The starting design was a helical minibinder of 94 residues, set against a phosphatidylethanolamine-binding protein from the Patescibacteria group.

Target sequence: MKIASPVFENNGNIPEKYTCDGEEINPPLEFSDVPENTKSLALIVDDPDAPIPGGFVHWIVFNIKPDIKEIKENAVPENAIQGITSEGKTGYVGPCPPSGIHHYQFKLYALDEMPDLDSSAKREDVEKSMEGHILDQAKLIGLYQRQ

Starting binder: DEEEFEEEIEELLEEIYELKRRFNTMPKTSKELRAFRYEVYYVLRRVEALAEKVEEEEGVSERVKAQVEELRRLAEELIAMIEEAEEEVAAREQ

This is the structural model for those sequences.
């Protein structure tokens, strides 16, 4: 399974448009080679370079239909559910590192079930629900440093 | 373990007061406030992680529990101050 973006390469720079210095909207994402037995996809975007335990959670989207091949710019897939980020709200939080270059991880999971969770779910709830259910996973890394 | 909690509490308290001092003197622009907001959220997440550890550990004194709640309150207050400043800047930019 693979996750990519048409607007930045793996380990490439995230365009300013998708950060706190621009429009602060999610970038377009593309999914390929999803396992045939997949019942749902989950996406967790986080920043492990944040100086806090477990990093900073920027976006949580789960219950993504397994036939979804992309997330469009500034969009959430139909019927998918957004979880609670480290800002205590649902929805994409743009990269905004106070200093230095941070590595933002766009982590995609193919699951053999649909998690029984709602929009109050935090990363830990989603990760616990995925235990024993991950068929495949992929990661896209974007870099960002403020000027 | 209670000593480790007390050390972390003291460290976080100092960080919060330093952030408050910086807030009082920093430029109030969209760019500066956005970056500062993330620094404050970093501290809040560390306070919440500490609060979770304190809640799970048996034998922690009521004093330590109260100190952690005070840290949470102070961090949330700082977030509210930043959000208010961001709204004021957004209004000026329209």
């Amino acid at each position: 399974m693979k996750i990519a973006s048409p607007v930045f390469e793996n380990n490439g720079n995230i365009p300013e448009k998708y950060t706190c210095d621009g429009e602060e909207i999610n970038p377009p994402l593309e999914f390929s080679d999803v396992p045939e037995n997949t019942k749902s996809l989950a996406l967790i975007v986080d920043d492990p370079d944040a100086p806090i335990p477990g990093g900073f959670v920027h976006w949580i989207v789960f219950n993504i239909k397994p036939d979804i091949k992309e997330i469009k710019e500034n969009a959430v897939p139909e019927n998918a559910i957004q979880g609670i980020t480290s800002e205590g709200k649902t929805g994409y939080v743009g990269p905004c590192p106070p200093s230095g270059i941070h590595h933002y991880q766009f982590k995609l999971y193919a699951l053999d079930e649909m998690p029984d969770l709602d929009s109050s779910a935090k990363r830990e709830d989603v990760e616990k629900s995925m235990e024993g259910h991950i068929l495949d996973q992929a990661k896209l890394i974007g870099l960002y440093q403020r000027q | 373990d209670e000593e480790e909690f007390e050390e972390e509490i003291e460290e976080l308290l100092e960080e919060i007061y330093e952030l408050k001092r910086r807030f009082n003197t920093m430029p109030k622009t969209s760019k500066e406030l956005r970056a500062f907001r993330y620094e404050v959220y970093y501290v809040l997440r560390r306070v919440e992680a500490l609060a979770e550890k304190v809640e799970e550990e048996e034998g922690v004194s009521e004093r330590v529990k109260a100190q952690v709640e005070e840290l949470r309150r102070l961090a949330e207050e700082l977030i509210a101050m930043i959000e208010e400043a961001e709204e004021e800047v957004a209004a000026r930019e329209q």

The binder laid its second helix across a site made mostly of loops. In the middle, its Tyr38, Tyr41 and Tyr42 gathered around the target's Phe56. At one end, binder Arg34 and Arg37 formed salt bridges with target Glu24 and Glu87, respectively. At the other, binder Arg45, Arg46 and Ala49 covered the loop carrying target Ile52 and Pro53. All structures and binding changes here were computed, and none was checked by measurement.

## Round 1: A35L

On a quick pass, A35L was predicted to hurt binding. Binder Ala35 had only grazed the target's Cys96 and Arg146, and the leucine variant could not be placed reliably on the target. A branched side chain may have been too bulky for that edge, though there were no new contacts to check this against.

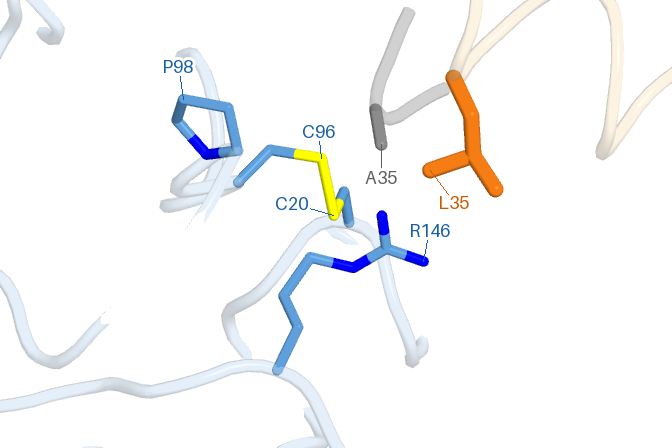
A35L beside target Cys20, Cys96, Pro98 and Arg146, with the old side chain in gray, the new one in orange and target residues in blue. In every panel, a dashed line is a polar contact in that particular model; some don't hold up in repeat predictions, and the text doesn't count them.

## Round 2: Y38N

Relative to the baseline, Y38N reduced predicted binding sharply. Binder Tyr38 had rested against target Phe56, Val93 and Cys96 and hydrogen-bonded to Glu24 and the Gly94 backbone. The asparagine variant gave no trustworthy docked structure. Asparagine can hydrogen-bond too, but it is short and polar, and probably left this largely nonpolar patch poorly covered.

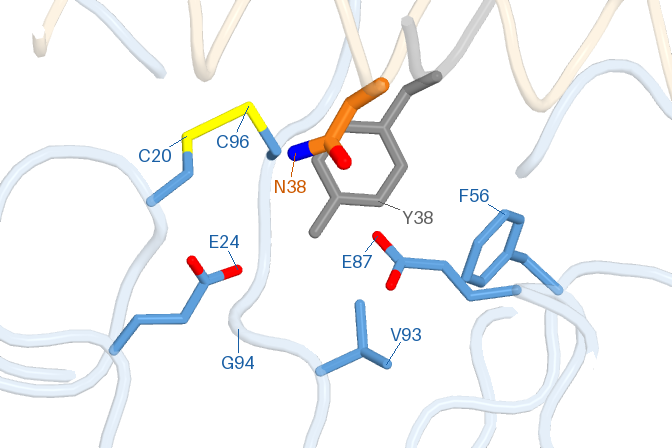
Y38N with target residues including Glu24, Phe56, Val93, Gly94 and Cys96.

## Round 3: R34K/E39M

Given R34K/E39M, the binder was expected to bind worse. Its Arg34 had lain against target Glu24 in a salt bridge, and its Glu39 against Pro98. The variant's position on the target was uncertain. Lysine keeps the charge but lacks arginine's broad hydrogen-bonding group, while methionine removes a charge, and either change could have been responsible.

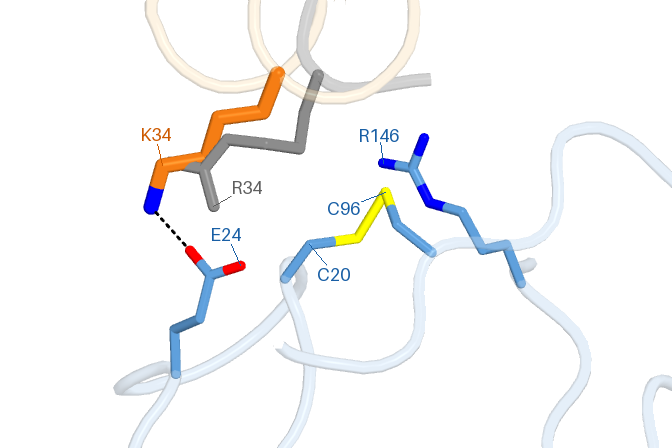
R34K near target Cys20, Glu24, Cys96 and Arg146.

## Round 4: Y42E

Y42E looked very damaging to predicted binding. Binder Tyr42 had nestled among target Ala50, Pro51, Phe56 and Pro98, and with glutamate no dependable binding arrangement emerged. Those nonpolar neighbors suit an aromatic ring and offer little to a carboxylate, so the likely cost was lost packing plus a charge that was hard to keep hydrated.

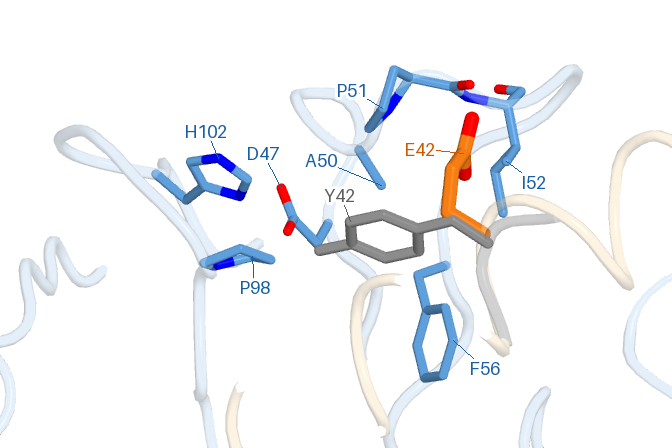
Y42E laid onto the earlier design's pose, among target residues including Ala50, Pro51, Phe56 and Pro98.

## Round 5: Y38M

The computed effect of Y38M was a large improvement over the baseline. Binder Met38 gave up the tyrosine's hydrogen bonds to target Glu24 and Gly94 and its contact with Val93, but kept Phe56 and Cys96 and reached Pro98. Taken with the asparagine result, this suggested that nonpolar fit mattered more here than hydrogen bonding, and that a flexible chain fitted better than a rigid ring. Y38M entered the baseline.

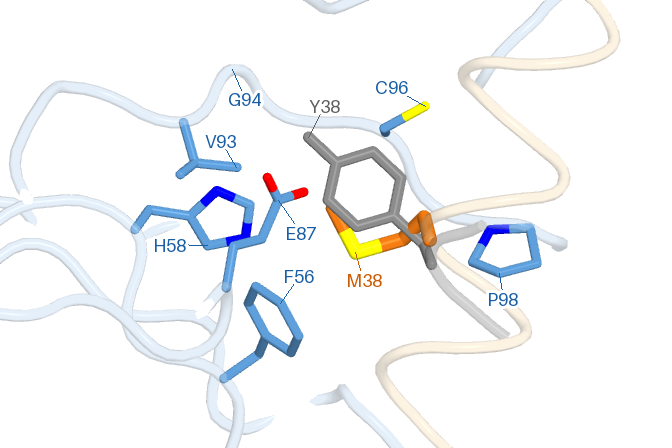
Y38M with target residues including Phe56, Val93, Gly94, Cys96 and Pro98.

## Round 6: E39D/R45H

With E39D/R45H, the binder was predicted to bind much worse. Its shorter Asp39 only skimmed target Pro98. His45 kept the arginine's contacts with target Ile52 and Ser86 and hydrogen-bonded to the Ser86 backbone, which Arg45 had done at the start but no longer did in the baseline. Elsewhere, binder Met38 lost Pro98, and Arg34 lost a salt bridge it had acquired with target Glu87. Loosening around Pro98 was a plausible cause, but this round could not separate the two changes.

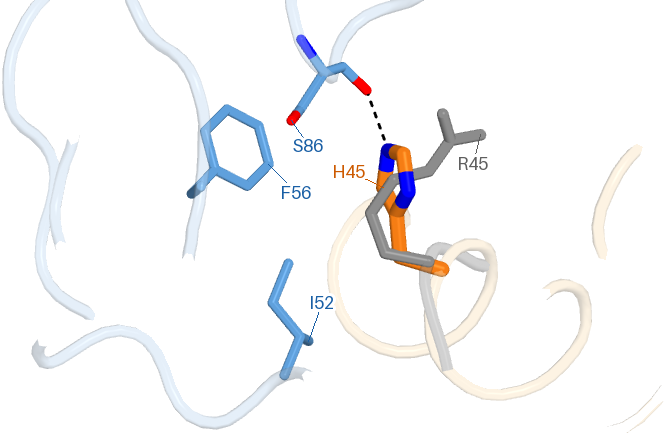
R45H next to target Ile52, Phe56 and Ser86.

## Round 7: E84R

E84R came out roughly neutral for predicted binding. The position lay on the binder's third helix, and neither glutamate nor arginine kept up any contact with the target, which probably explained why even a charge reversal mattered so little. The baseline kept Glu84.

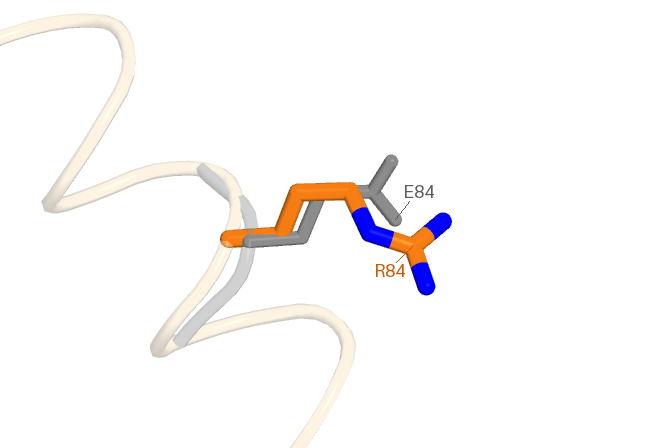
E84R, with no target residue near enough to be drawn.

## Round 8: Y41F

Compared with the baseline, Y41F did essentially nothing to modelled binding. Binder Phe41 sat against target Phe56 and Glu87 just as the tyrosine had, suggesting that the hydroxyl was dispensable. Binder Glu83 gained a salt bridge with target Lys89 while Met38 lost its contact with Pro98, with no net benefit. Tyr41 stayed.

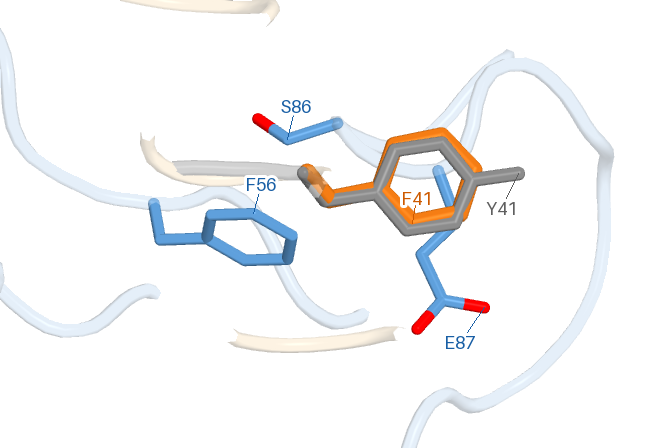
Y41F beside target Phe56, Ser86 and Glu87.

## Round 9: R45L

A binder carrying R45L was expected to bind about the same. Leu45 retained the contacts with target Ile52 and Ser86 and added Phe56, but binder Tyr41 lost its own contact with Phe56. The packing seemed to have been redistributed, and the arginine's charge appeared unnecessary. The change was not kept.

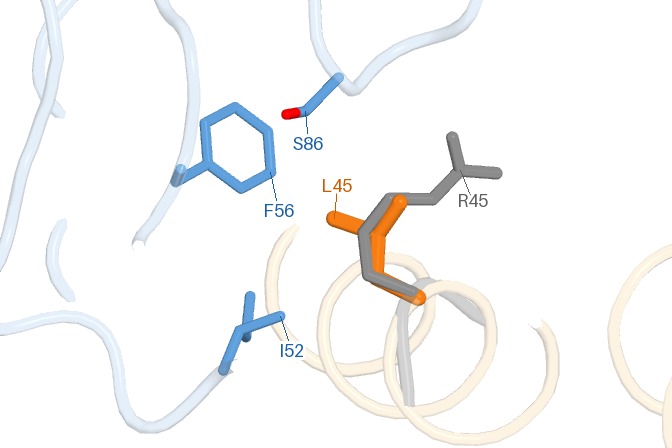
R45L among target Ile52, Phe56 and Ser86.

## Round 10: R45N

R45N seemed, by prediction, to help binding. Like the arginine, binder Asn45 lay against target Ile52 and Ser86, and it also hydrogen-bonded to the Ser86 backbone. A short amide may make that bond with less loss of flexibility than a long arginine, and leucine's side chain cannot make it at all. His45 had made such a bond in a much poorer double variant, so the bond alone guaranteed nothing. R45N joined the baseline.

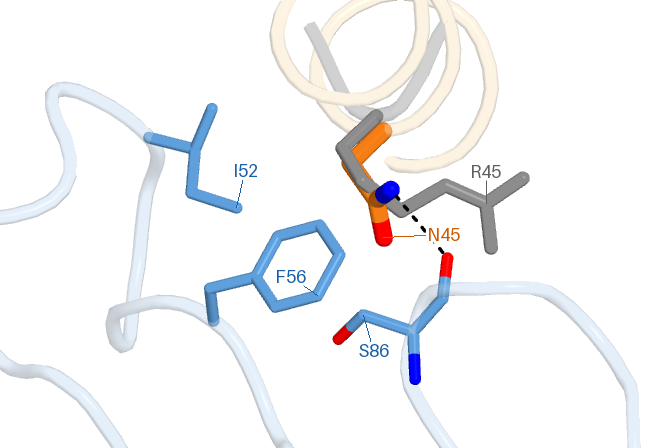
R45N with target Ile52, Phe56 and Ser86.

## Round 11: A35P/V43A

What A35P/V43A did to predicted binding was improve it. Binder Ala35 had brushed target Cys96, Pro98 and Arg146, whereas Pro35 settled against Arg146. Neither valine nor alanine at binder position 43 touched the target consistently, and binder Arg46 gained a hydrogen bond to the target's Pro51 backbone.

Proline is compact and can be accommodated near the start of a helix, so it may have fitted where leucine had not. Alanine favors helices more than valine does and could have helped indirectly. Neither was tried alone, and both were carried forward.

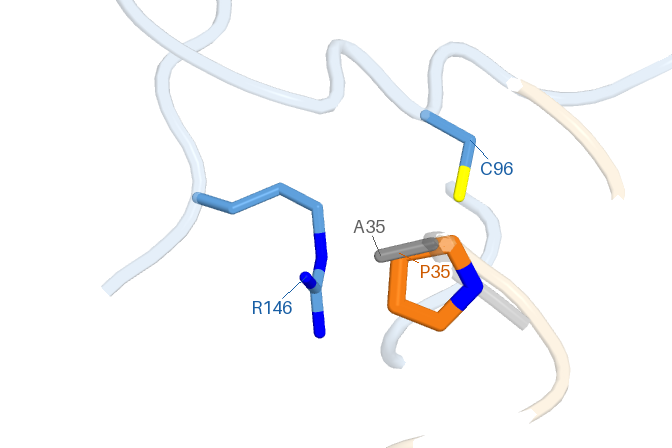
A35P near target Cys96 and Arg146.

## Round 12: E39D

Given only E39D, the binder was predicted to bind worse. Asp39 still lay against target Pro98, as Glu39 had, so the contacts did not explain the drop. Aspartate offers less nonpolar surface and is less favorable in a helix, and either might have contributed. Glu39 remained.

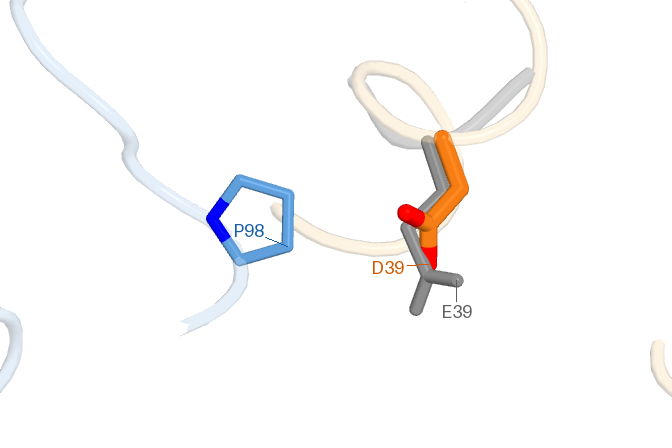
E39D alongside target Pro98.

## Round 13: E39D/A66R

E39D/A66R looked strongly unfavorable for computed binding. This time binder Asp39 made only glancing contact with target Pro98. Position 66, on the binder's third helix, had no lasting target contact as alanine or arginine. The drop exceeded that of E39D alone, hinting at an indirect cost from Arg66 in this combination, though the mechanism was unclear.

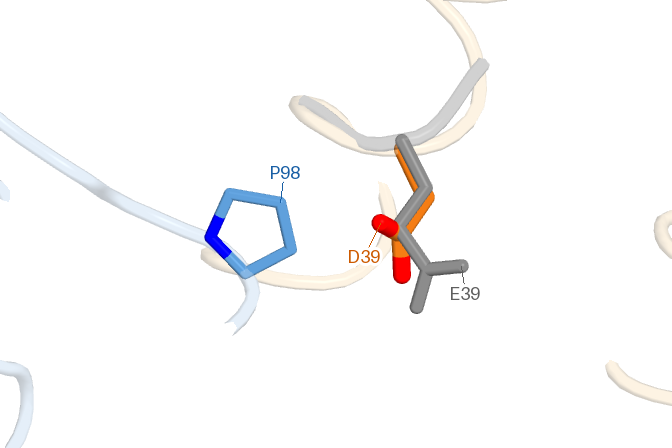
E39D and the neighboring target Pro98.

## Round 14: Y41I/R46A

Against the baseline, Y41I/R46A lowered predicted binding. Binder Ile41 still met target Phe56 and Glu87 but lacked the hydrogen bond that Tyr41 was by then making to the Glu87 backbone. Binder Ala46 lost the arginine's bond to the target's Pro51 backbone and hardly reached Ile52. Losing the ring, the arginine's reach, or both could have accounted for the result.

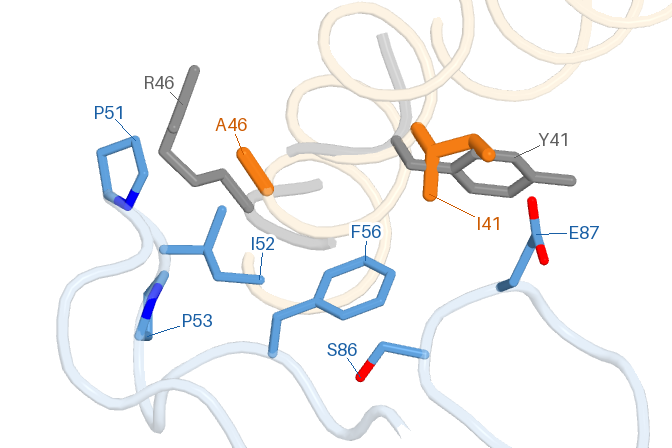
Y41I and R46A with target residues including Pro51, Ile52, Phe56 and Glu87.

## Round 15: E70Q

With E70Q, the binder was expected to bind no differently. Neither side chain at this third-helix position engaged the target steadily. Binder Tyr41 lost its hydrogen bond to the target's Glu87 backbone without an evident penalty, again suggesting that the ring mattered more than the hydroxyl. The change was not kept.

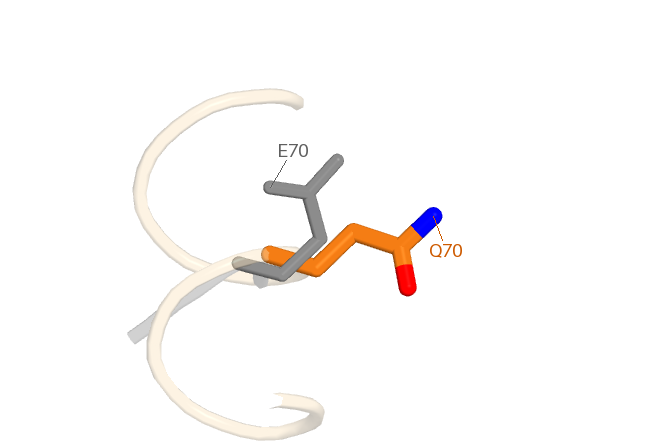
E70Q, with no target residue close enough to show.

## The resulting design

The best design was the baseline from round 11, carrying A35P/Y38M/V43A/R45N. It was predicted to bind far better than the start, with a confidently modelled interface.

Final binder: DEEEFEEEIEELLEEIYELKRRFNTMPKTSKELRPFRMEVYYALNRVEALAEKVEEEEGVSERVKAQVEELRRLAEELIAMIEEAEEEVAAREQ

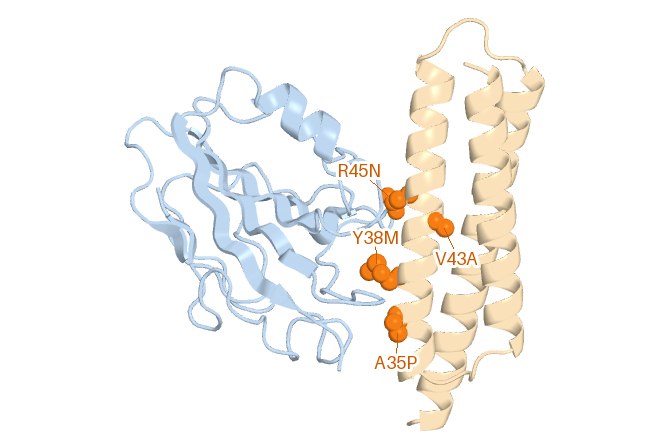
The whole final complex, with the target in pale blue, the binder in pale orange and the side chains that differ from the start as orange spheres.

## What this target wants

The predictions favored a single helix with a nonpolar center over the target's Phe56 and Pro98. Binder position 38 did best with flexible methionine, Tyr42 supplied a ring against the Ala50 to Ile52 loop, and position 41 accepted tyrosine or phenylalanine. Beside target Pro98, binder position 39 favored glutamate.

Around that center, the favored design bonded to the target's backbone, with binder Asn45 reaching Ser86 and Arg46 reaching Pro51. Binder Arg34 and Arg37 complemented the acidic patch of target Glu24 and Glu87, although neither arginine was tested alone. Compact Pro35 sat against target Arg146, with its benefit seen only alongside V43A.

The predictions argued against asparagine at binder position 38, glutamate at 42, leucine at 35, aspartate at 39, and shrinking 41 and 46 together. None of the changes tried on the third helix offered a predicted gain.